# Substitutions in an antibody Fv against Sphingomonas TonB

The target is the energy transducer TonB from Sphingomonas, or possibly one domain of it. Its site consists mainly of strands, flanked by loops and a helical segment, and mixes charged and hydrophobic side chains.

Target sequence: MDETPPRWLRGRLNDGDYPGAVGEAGIHGTVTVKFMVWTDGRVRTCEILRSSGNPTLDDTTCRLIQKRFRYRPSLDADGHPVPAWLIENHEWVIQGG

Starting Fv: VH: EVQLQQSGAELVKAGASVKLSCPASGLTFKDHSMHWVKQRPEQGLEWIGRIYPGYGYTKFDPKFQGKATITADTSSNTAYLQLSSLTSEDTAVYYCARIDRAGLAYWGQGTTLTVSS VL: DIQMTQSSSSFSVSLGDRVTITCKATEDIYEYLAWYQQKPGSAPRLLISGASHLHTGVPSRFSGSGSGKDYTLSITSLQTEDVATYYCQQDFDSPYTFGGGTKLEIK

Predicted complex (target, then binder):
Amino acid sequence: MDETPPRWLRGRLNDGDYPGAVGEAGIHGTVTVKFMVWTDGRVRTCEILRSSGNPTLDDTTCRLIQKRFRYRPSLDADGHPVPAWLIENHEWVIQGG
Amino acid sequence: EVQLQQSGAELVKAGASVKLSCPASGLTFKDHSMHWVKQRPEQGLEWIGRIYPGYGYTKFDPKFQGKATITADTSSNTAYLQLSSLTSEDTAVYYCARIDRAGLAYWGQGTTLTVSS
Amino acid sequence: DIQMTQSSSSFSVSLGDRVTITCKATEDIYEYLAWYQQKPGSAPRLLISGASHLHTGVPSRFSGSGSGKDYTLSITSLQTEDVATYYCQQDFDSPYTFGGGTKLEIK
């Protein structure tokens, strides 16, 4: 109860990161992910919980979260960093090219 | 305390299908991914795929698309690997393994599948 | 797909040696790397995750390091129970591929 949650510091997903969208397509979807914020603020173990319906969006979401996201780690009651799980929804709206 | 108690050895004819089971105990089954790993006799480890049981999300190595199906039953805390159209290339030990925080922390004892002609 | 290469398939070693096993990825994996130990007839055992995080219950003579594409597992003061095959695995991007393994053999 005294633990503080991880706090996002930097890293984001942009619609331009979708690797397959040269034309249009109107690709849209929400990926639900679960990942661990480690004691060094890095992401570990990013897993897809709910698919967007597009495997490329699903894979891109975890890959970029692992690569880009940085957090202040969760702290226990004594202020020491501890690992913590986060669950997030990430919405992609690819409006075409 | 976490145990992955895999089903026993299988001897199956080429062309048939087989379904291997991995009942799990001592953990919250639906909240962690379960992986399957193939090891041919005297060969290395080969990742097949994974399932997140609570949501049913699956992912496979493309080499196993069409060969392998991974399912889970959260009421019995069991993950399954089904292999179809068996050939001699499918003769191997198949492990189930479970992620915890990072890495595959828990492994079943393996199920030996032998495919005969 | 990311391929993992362990350049040495085997080493002949002596008890008490310092042993270093290498693993190379075809692209950056940002320290998303695990090491496993496997003895004949047994399932693999997790040693290291996140390139350098020692798994609970693993002896402190094991350590992992590396970044980018190049990773190592080190064993200081080799013990008889360390005779095994060692595999790396990347868990950065699916499929989560293993290296080919490195077998340690006592001289």
């Amino acid at each position: 109860m005294d633990e503080t949650p991880p706090r996002w510091l930097r890293g984001r997903l942009n619609d331009g990161d979708y690797p397959g969208a040269v034309g249009e397509a109107g690709i849209h979807g929400t990926v639900t992910v679960k990942f661990m914020v480690w004691t060094d603020g890095r992401v570990r173990t990013c897993e897809i919980l709910r698919s967007s319906g597009n495997p490329t969006l699903d894979d891109t979401t975890c890959r970029l979260i692992q690569k880009r996201f940085r957090y202040r780690p969760s702290l226990d009651a004594d202020g020491h960093p501890v690992p913590a799980w986060l669950i997030e929804n990430h919405e992609w709206v690819i409006q075409g090219g | 305390e976490v145990q992955l108690q895999q089903s026993g050895a299988e001897l199956v004819k080429a062309g048939a299908s087989v379904k291997l089971s991995c009942p799990a105990s001592g953990l919250t089954f639906k909240d962690h991914s379960m992986h399957w790993v193939k090891q041919r006799p005297e060969q290395g480890l080969e990742w097949i795929g994974r399932i997140y049981p609570g949501y049913g999300y699956t992912k496979f190595d493309p080499k196993f698309q069409g060969k392998a199906t991974i399912t889970a039953d959260t009421s019995s805390n069991t993950a399954y690997l089904q292999l179809s159209s068996l050939t001699s290339e499918d003769t191997a030990v198949y492990y189930c393994a479970r992620i915890d925080r990072a890495g595959l922390a828990y492994w079943g004892q393996g199920t030996t599948l032998t495919v005969s002609s | 797909d990311i391929q993992m290469t362990q350049s040495s398939s085997s080493f002949s070693v002596s008890l008490g040696d310092r042993v270093t096993i290498t693993c190379k990825a075809t692209e950056d994996i940002y320290e998303y790397l695990a090491w496993y130990q496997q003895k004949p007839g047994s399932a693999p055992r997790l040693l290291i995750s996140g390139a350098s995080h020692l798994h609970t219950g693993v002896p402190s003579r094991f350590s992992g390091s590396g970044s980018g594409k190049d990773y190592t597992l080190s064993i200081t003061s080799l013990q008889t129970e360390d005779v095994a095959t060692y595999y790396c695995q990347q868990d950065f991007d699916s499929p989560y591929t293993f290296g080919g393994g490195t077998k340690l053999e006592i001289k």

All structures and binding effects described here are computed rather than measured. Binder residues are marked HC (heavy chain) or LC (light chain), and unmarked residues belong to the target. Numbering runs sequentially along each chain.

## HC Tyr57Glu, HC Ile99Ser and LC Tyr30Asp

This design is a far poorer predicted binder than the starting Fv, which remains the template, meaning the best design so far. In the template, HC Tyr57 rests against Ile48 and Ser51, HC Ile99 meets Thr45, and LC Tyr30 lies along Lys67 while its backbone hydrogen-bonds to Arg42. Smaller polar residues probably sacrifice packing, but the variant cannot be placed reliably on the target.

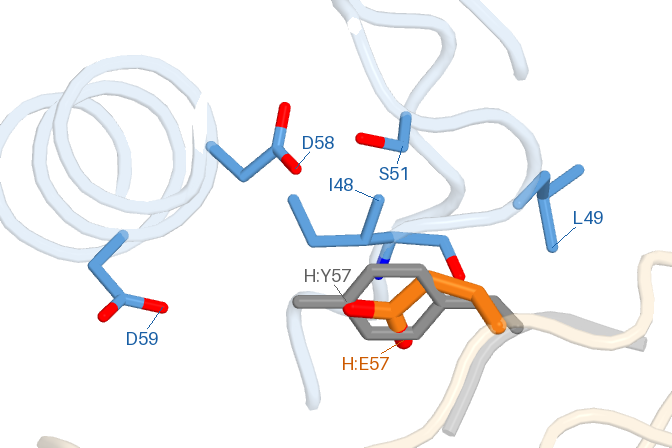
HC Tyr57Glu overlaid on the template pose near Ile48, Ser51 and Asp59, with the old side chain gray, the new one orange and target residues blue. Dashes in these pictures mark polar contacts in a single prediction; the text goes by what most predictions agree on, which may be fewer bonds.

## HC Ser33Arg, HC Tyr57Arg and LC Asp91Ser

These substitutions give a much poorer predicted binder and are discarded. HC Ser33 originally hydrogen-bonds to Glu47, whereas LC Asp91 only grazes Gln66. Arginine could complement Glu47 in charge, but may be too long to replace serine here. With no dependable pose, that possibility cannot be separated from the loss of the HC Tyr57 ring.

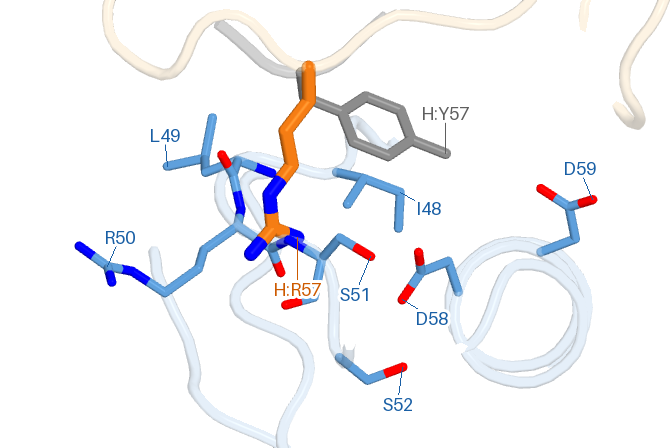
HC Tyr57Arg overlaid on the template pose near Ile48, Ser51 and Asp59.

## HC Ser33Tyr, HC Tyr57Met and LC Ser49Gln

The result is a far poorer predicted binder, so the template stands. Framework residue LC Ser49 has only marginal contact with Arg44 beforehand, and the new contacts are uncertain. Tyrosine may crowd Glu47, while methionine lacks the flat ring that covers Ile48 and Ser51.

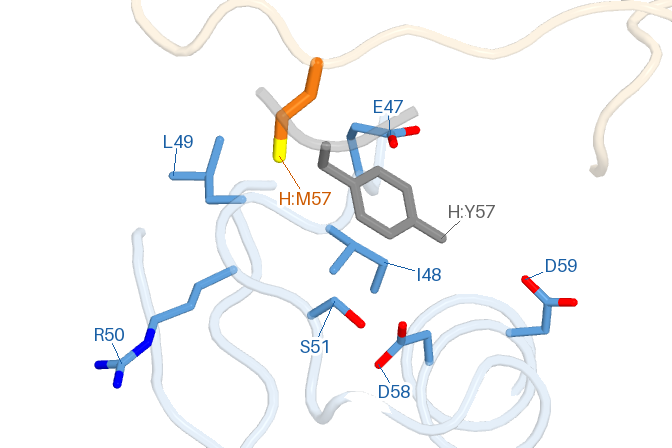
HC Tyr57Met beside Ile48, Leu49 and Ser51.

## HC Ser33Glu

HC Ser33Glu alone makes a much poorer predicted binder and is dropped. A small hydroxyl bonded to Glu47 gives way to a longer, negatively charged side chain. No trustworthy pose emerges, but repulsion and crowding are both plausible causes.

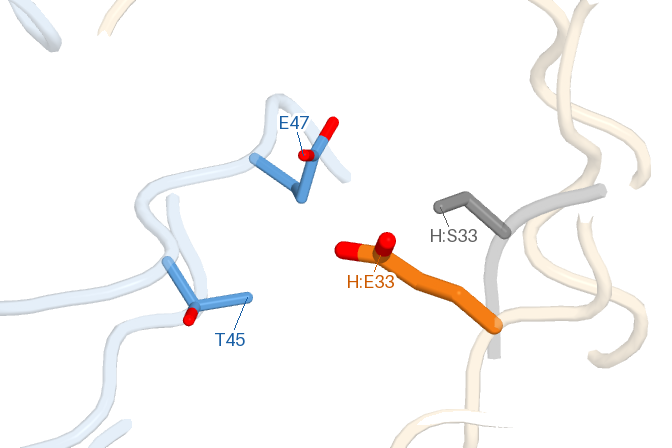
HC Ser33Glu beside Thr45 and Glu47.

## HC Tyr52Asn, LC Gly50Ser and LC Asp91Asn

This combination is a far poorer predicted binder and is not kept. In the template, HC Tyr52 packs against Glu47 and Leu49, while LC Gly50 and LC Asp91 merely brush Arg44 and Gln66, respectively. The variant's binding mode is unresolved, and no single substitution can be blamed.

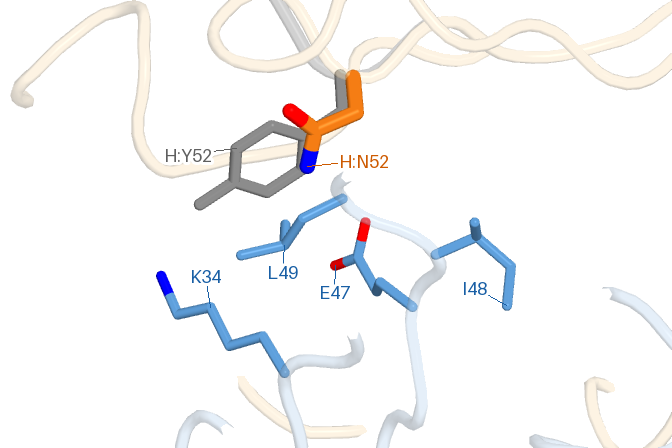
HC Tyr52Asn overlaid on the template pose near Lys34, Glu47 and Leu49.

## HC Thr28Ser, LC Tyr32Asn and LC His53Phe

Together these yield a better predicted binder, which becomes the template. HC position 28 makes no steady contact in either form. LC Tyr32 packs against Val43 and Gln66 and hydrogen-bonds to their backbones, whereas LC Asn32 only skims that surface. LC Phe53 keeps the histidine's contact with Trp38, and its less polar ring may suit the indole better. The contacts alone do not explain the net gain.

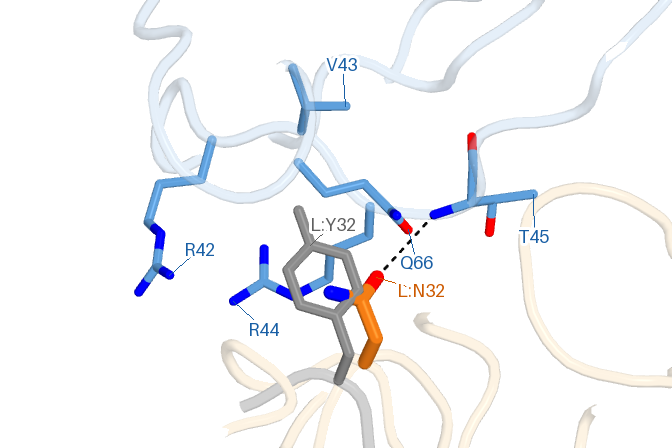
LC Tyr32Asn beside Val43, Arg44, Thr45 and Gln66.

## HC Tyr52Asp, LC Tyr30Asp and LC Asn32Ile

Against the new template, this design is a much poorer predicted binder and is set aside. HC Tyr52, which here hydrogen-bonds to Lys34 and packs against it and Leu49, becomes an aspartate bonded to the Ile48 backbone. LC Asp30 retains only a trace of the tyrosine's contact with Lys67, while LC Ile32 settles against Gln66. Lost aromatic packing may contribute, but the three effects are confounded.

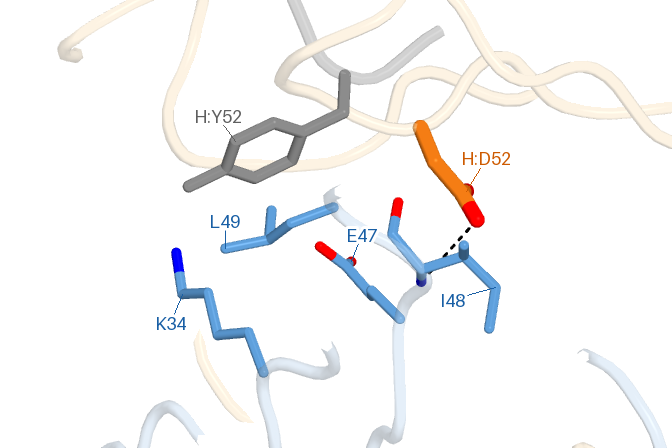
HC Tyr52Asp beside Lys34, Ile48 and Leu49.

## HC Arg101Trp

With HC Arg101Trp, the Fv is a poorer predicted binder, and arginine stays. Tryptophan preserves the packing against Met36 and Pro83 and the backbone hydrogen bond to Thr45, and also reaches Trp85. These contacts do not account for the decline, although arginine's flexibility or charge may matter.

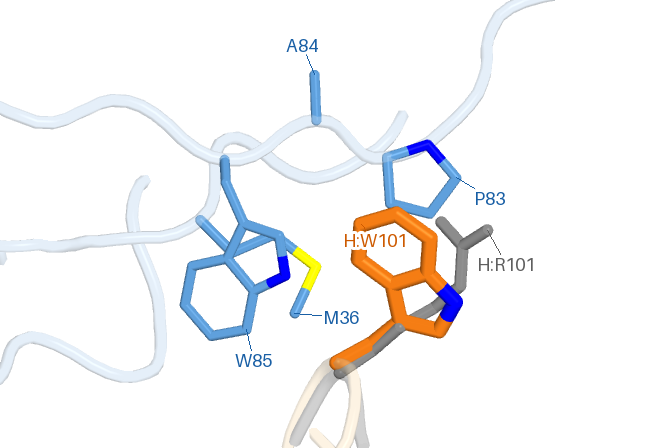
HC Arg101Trp beside Met36, Pro83 and Trp85.

## HC Asp31Phe, HC Ile99Val and LC Asp93Arg

This set produces a far poorer predicted binder, leaving the template unchanged. Beforehand, the HC Asp31 backbone bonds to Lys34, HC Ile99 contacts Thr45, and LC Asp93 forms a salt bridge with Arg63 despite lying near Asp59. Charge reversal would be expected to break that bridge, and valine offers less packing surface, but no reliable pose supports either explanation.

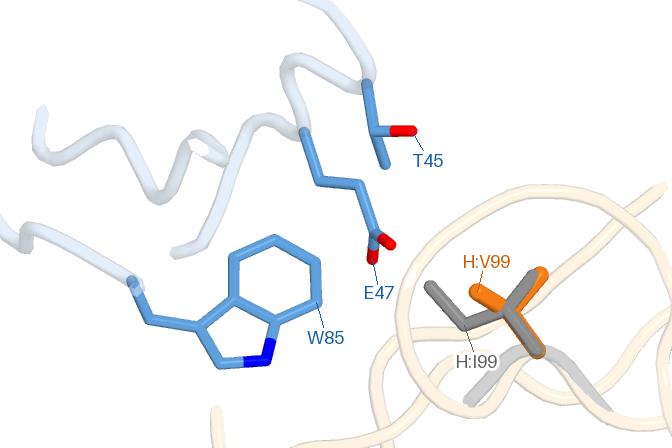
HC Ile99Val overlaid on the template pose near Thr45, Glu47 and Trp85.

## HC Arg101Trp, LC Phe92Ser and LC Asp93Glu

The variant is a much poorer predicted binder and is rejected. Its placement is uncertain, but serine removes the LC Phe92 ring that lies against Arg63 and Gln66, and glutamate lengthens the acid paired with Arg63. Since HC Arg101Trp alone costs less, the LC substitutions probably add to the loss.

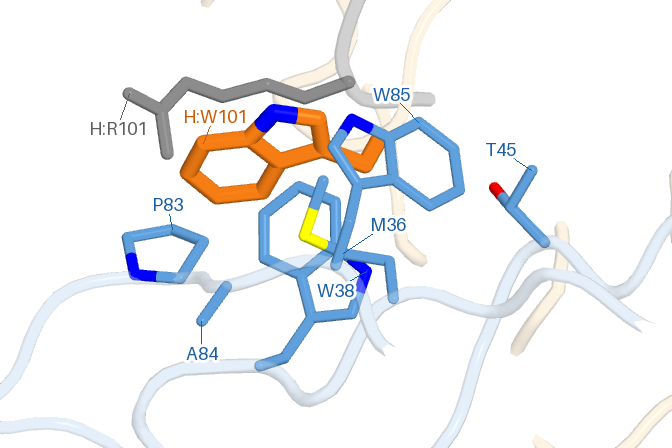
HC Arg101Trp overlaid on the template pose near Met36, Trp38, Pro83 and Trp85.

## LC Phe53Ile

LC Phe53Ile gives a poorer predicted binder, so phenylalanine is retained. Both residues contact Trp38, suggesting that a flat ring fits the indole better than a branched chain. Elsewhere, HC Tyr52 loses its hydrogen bond to Lys34.

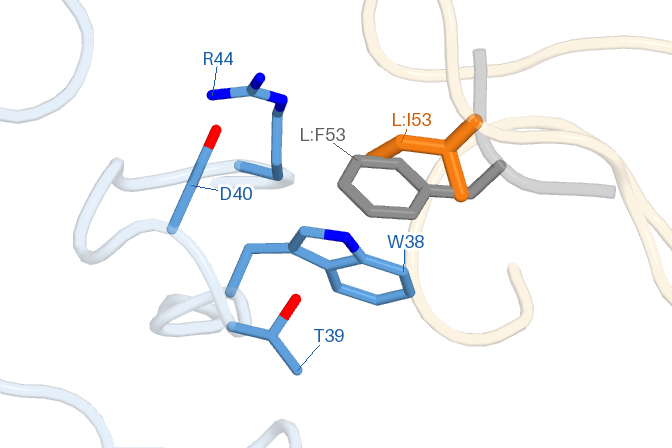
LC Phe53Ile beside Trp38, Asp40 and Arg44.

## HC Ala102Pro

The HC Ala102Pro design is a better predicted binder and takes over as the template. Proline keeps alanine's contact with Trp38 and adds Arg44, and its ring may also stiffen CDR-H3. LC Tyr30 gains a hydrogen bond to Lys67 and LC Phe53 reaches Asp40, although HC Arg101 loses its Thr45 hydrogen bond and Pro83 contact.

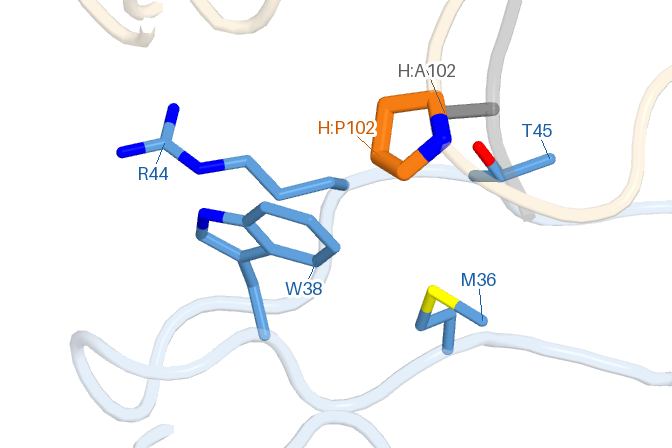
HC Ala102Pro beside Met36, Trp38 and Arg44.

## HC Tyr52Asp, HC Ile99Leu and LC Tyr30Ser

These substitutions make a better predicted binder, and all are carried forward. HC Leu99 extends the packing from Thr45 to Trp85. HC Asp52 keeps Leu49 but gives up Lys34, and LC Ser30 keeps its backbone bond to Arg42 but releases Lys67. Elsewhere, HC Arg50 gains a hydrogen bond to the Ile48 backbone, HC Tyr57 meets Leu49, and the HC Asp100 backbone bonds to Trp85.

Closer engagement of the strands may outweigh the loss of two rings. HC Tyr52Asp also appears in a much poorer predicted binder above, so the accompanying residues seem decisive.

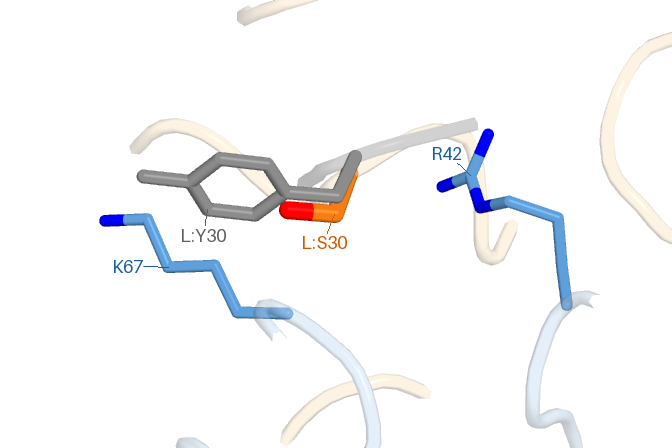
LC Tyr30Ser beside Arg42 and Lys67.

## HC Ser33Asn

HC Ser33Asn results in a far poorer predicted binder and is not adopted. Asparagine still hydrogen-bonds to Glu47, but HC Arg50 loses its bond to Ile48 and HC Asp52 leaves Leu49. A new salt bridge between LC Glu27 and Arg63 does not compensate. Even modest extra bulk may displace neighbors, consistent with the arginine, tyrosine and glutamate variants.

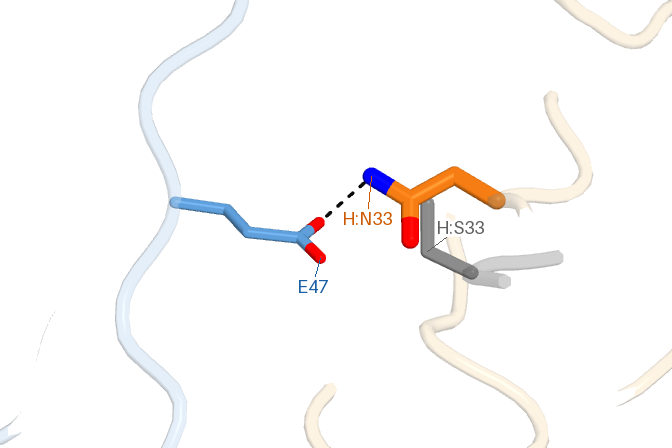
HC Ser33Asn beside Glu47.

## HC Asp100Tyr

The HC Asp100Tyr design is a comparable predicted binder, and the template is retained. The hydrogen bond to Trp85 comes from the binder's backbone, which may explain the tolerance. HC Leu99 gains contact with Glu47 and HC Arg101 with Pro83, while LC Glu31 loses a backbone bond to Arg44.

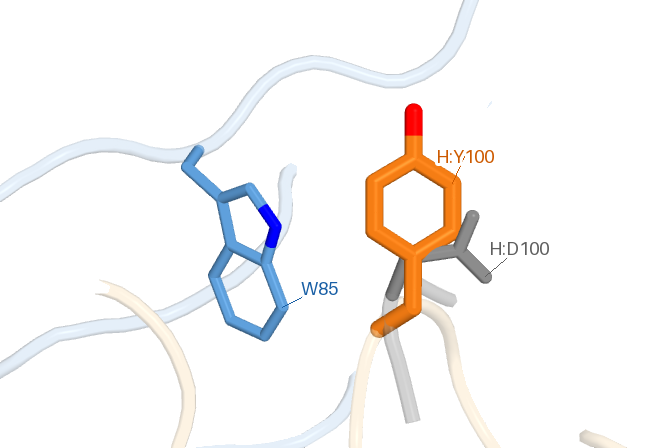
HC Asp100Tyr beside Trp85.

## HC Ser28Thr

The reversion HC Ser28Thr is an essentially equivalent predicted binder, so serine stays. Neither residue steadily contacts the target. This suggests that the earlier gain involving HC Thr28Ser comes from one or both accompanying LC substitutions.

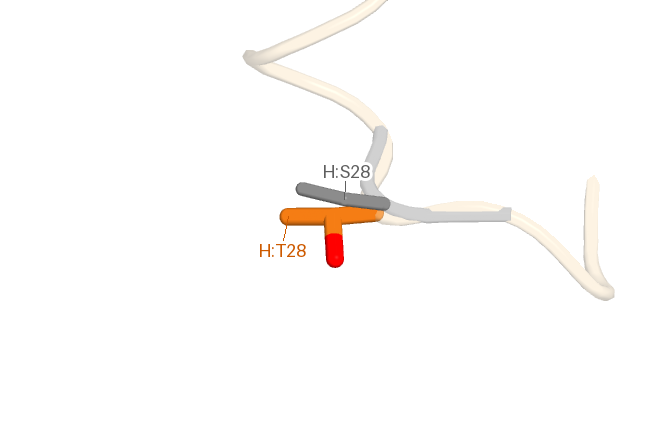
HC Ser28Thr, with no target residue close enough to draw.

## The final design and the preferences of the site

The best design overall is a far better predicted binder than the starting Fv, and its interface is modelled with confidence. It carries HC Thr28Ser, HC Tyr52Asp, HC Ile99Leu, HC Ala102Pro, LC Tyr30Ser, LC Tyr32Asn and LC His53Phe.

Final Fv: VH: EVQLQQSGAELVKAGASVKLSCPASGLSFKDHSMHWVKQRPEQGLEWIGRIDPGYGYTKFDPKFQGKATITADTSSNTAYLQLSSLTSEDTAVYYCARLDRPGLAYWGQGTTLTVSS VL: DIQMTQSSSSFSVSLGDRVTITCKATEDISENLAWYQQKPGSAPRLLISGASFLHTGVPSRFSGSGSGKDYTLSITSLQTEDVATYYCQQDFDSPYTFGGGTKLEIK

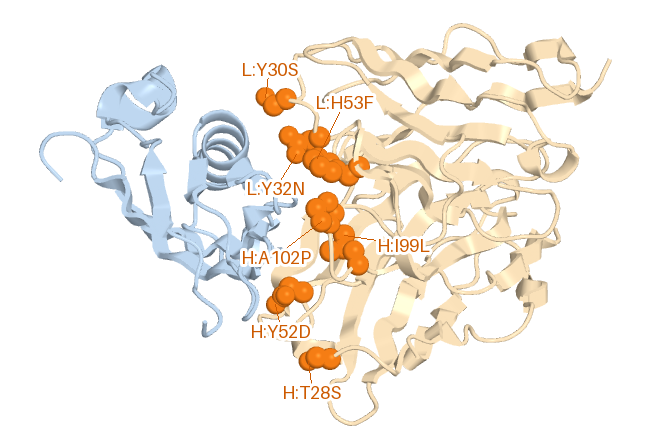
The final complex, with the target pale blue, the binder pale orange and side chains that differ from the start as orange spheres.

The predictions favor a compact polar network around Glu47, formed by a small HC Ser33 with HC His35 and HC Arg50. Nearby they favor hydrophobic packing: HC Leu99 against Thr45 and Trp85, and HC Pro102 and aromatic LC Phe53 against Trp38. The best model also retains the rings of HC Tyr55 and HC Tyr57 around Leu49, and LC Phe92 against Arg63 and Gln66. Salt bridges join HC Lys59 to Asp59, LC Glu31 to Arg42 and LC Asp93 to Arg63, though none is tested in isolation.

The predictions disfavor enlarging HC Ser33, replacing LC Phe53 with isoleucine and replacing HC Arg101 with tryptophan. Changes to HC Tyr57, LC Phe92 and LC Asp93 also look risky, on evidence from combined substitutions only. Overall, side-chain fit appears to matter more than added bulk.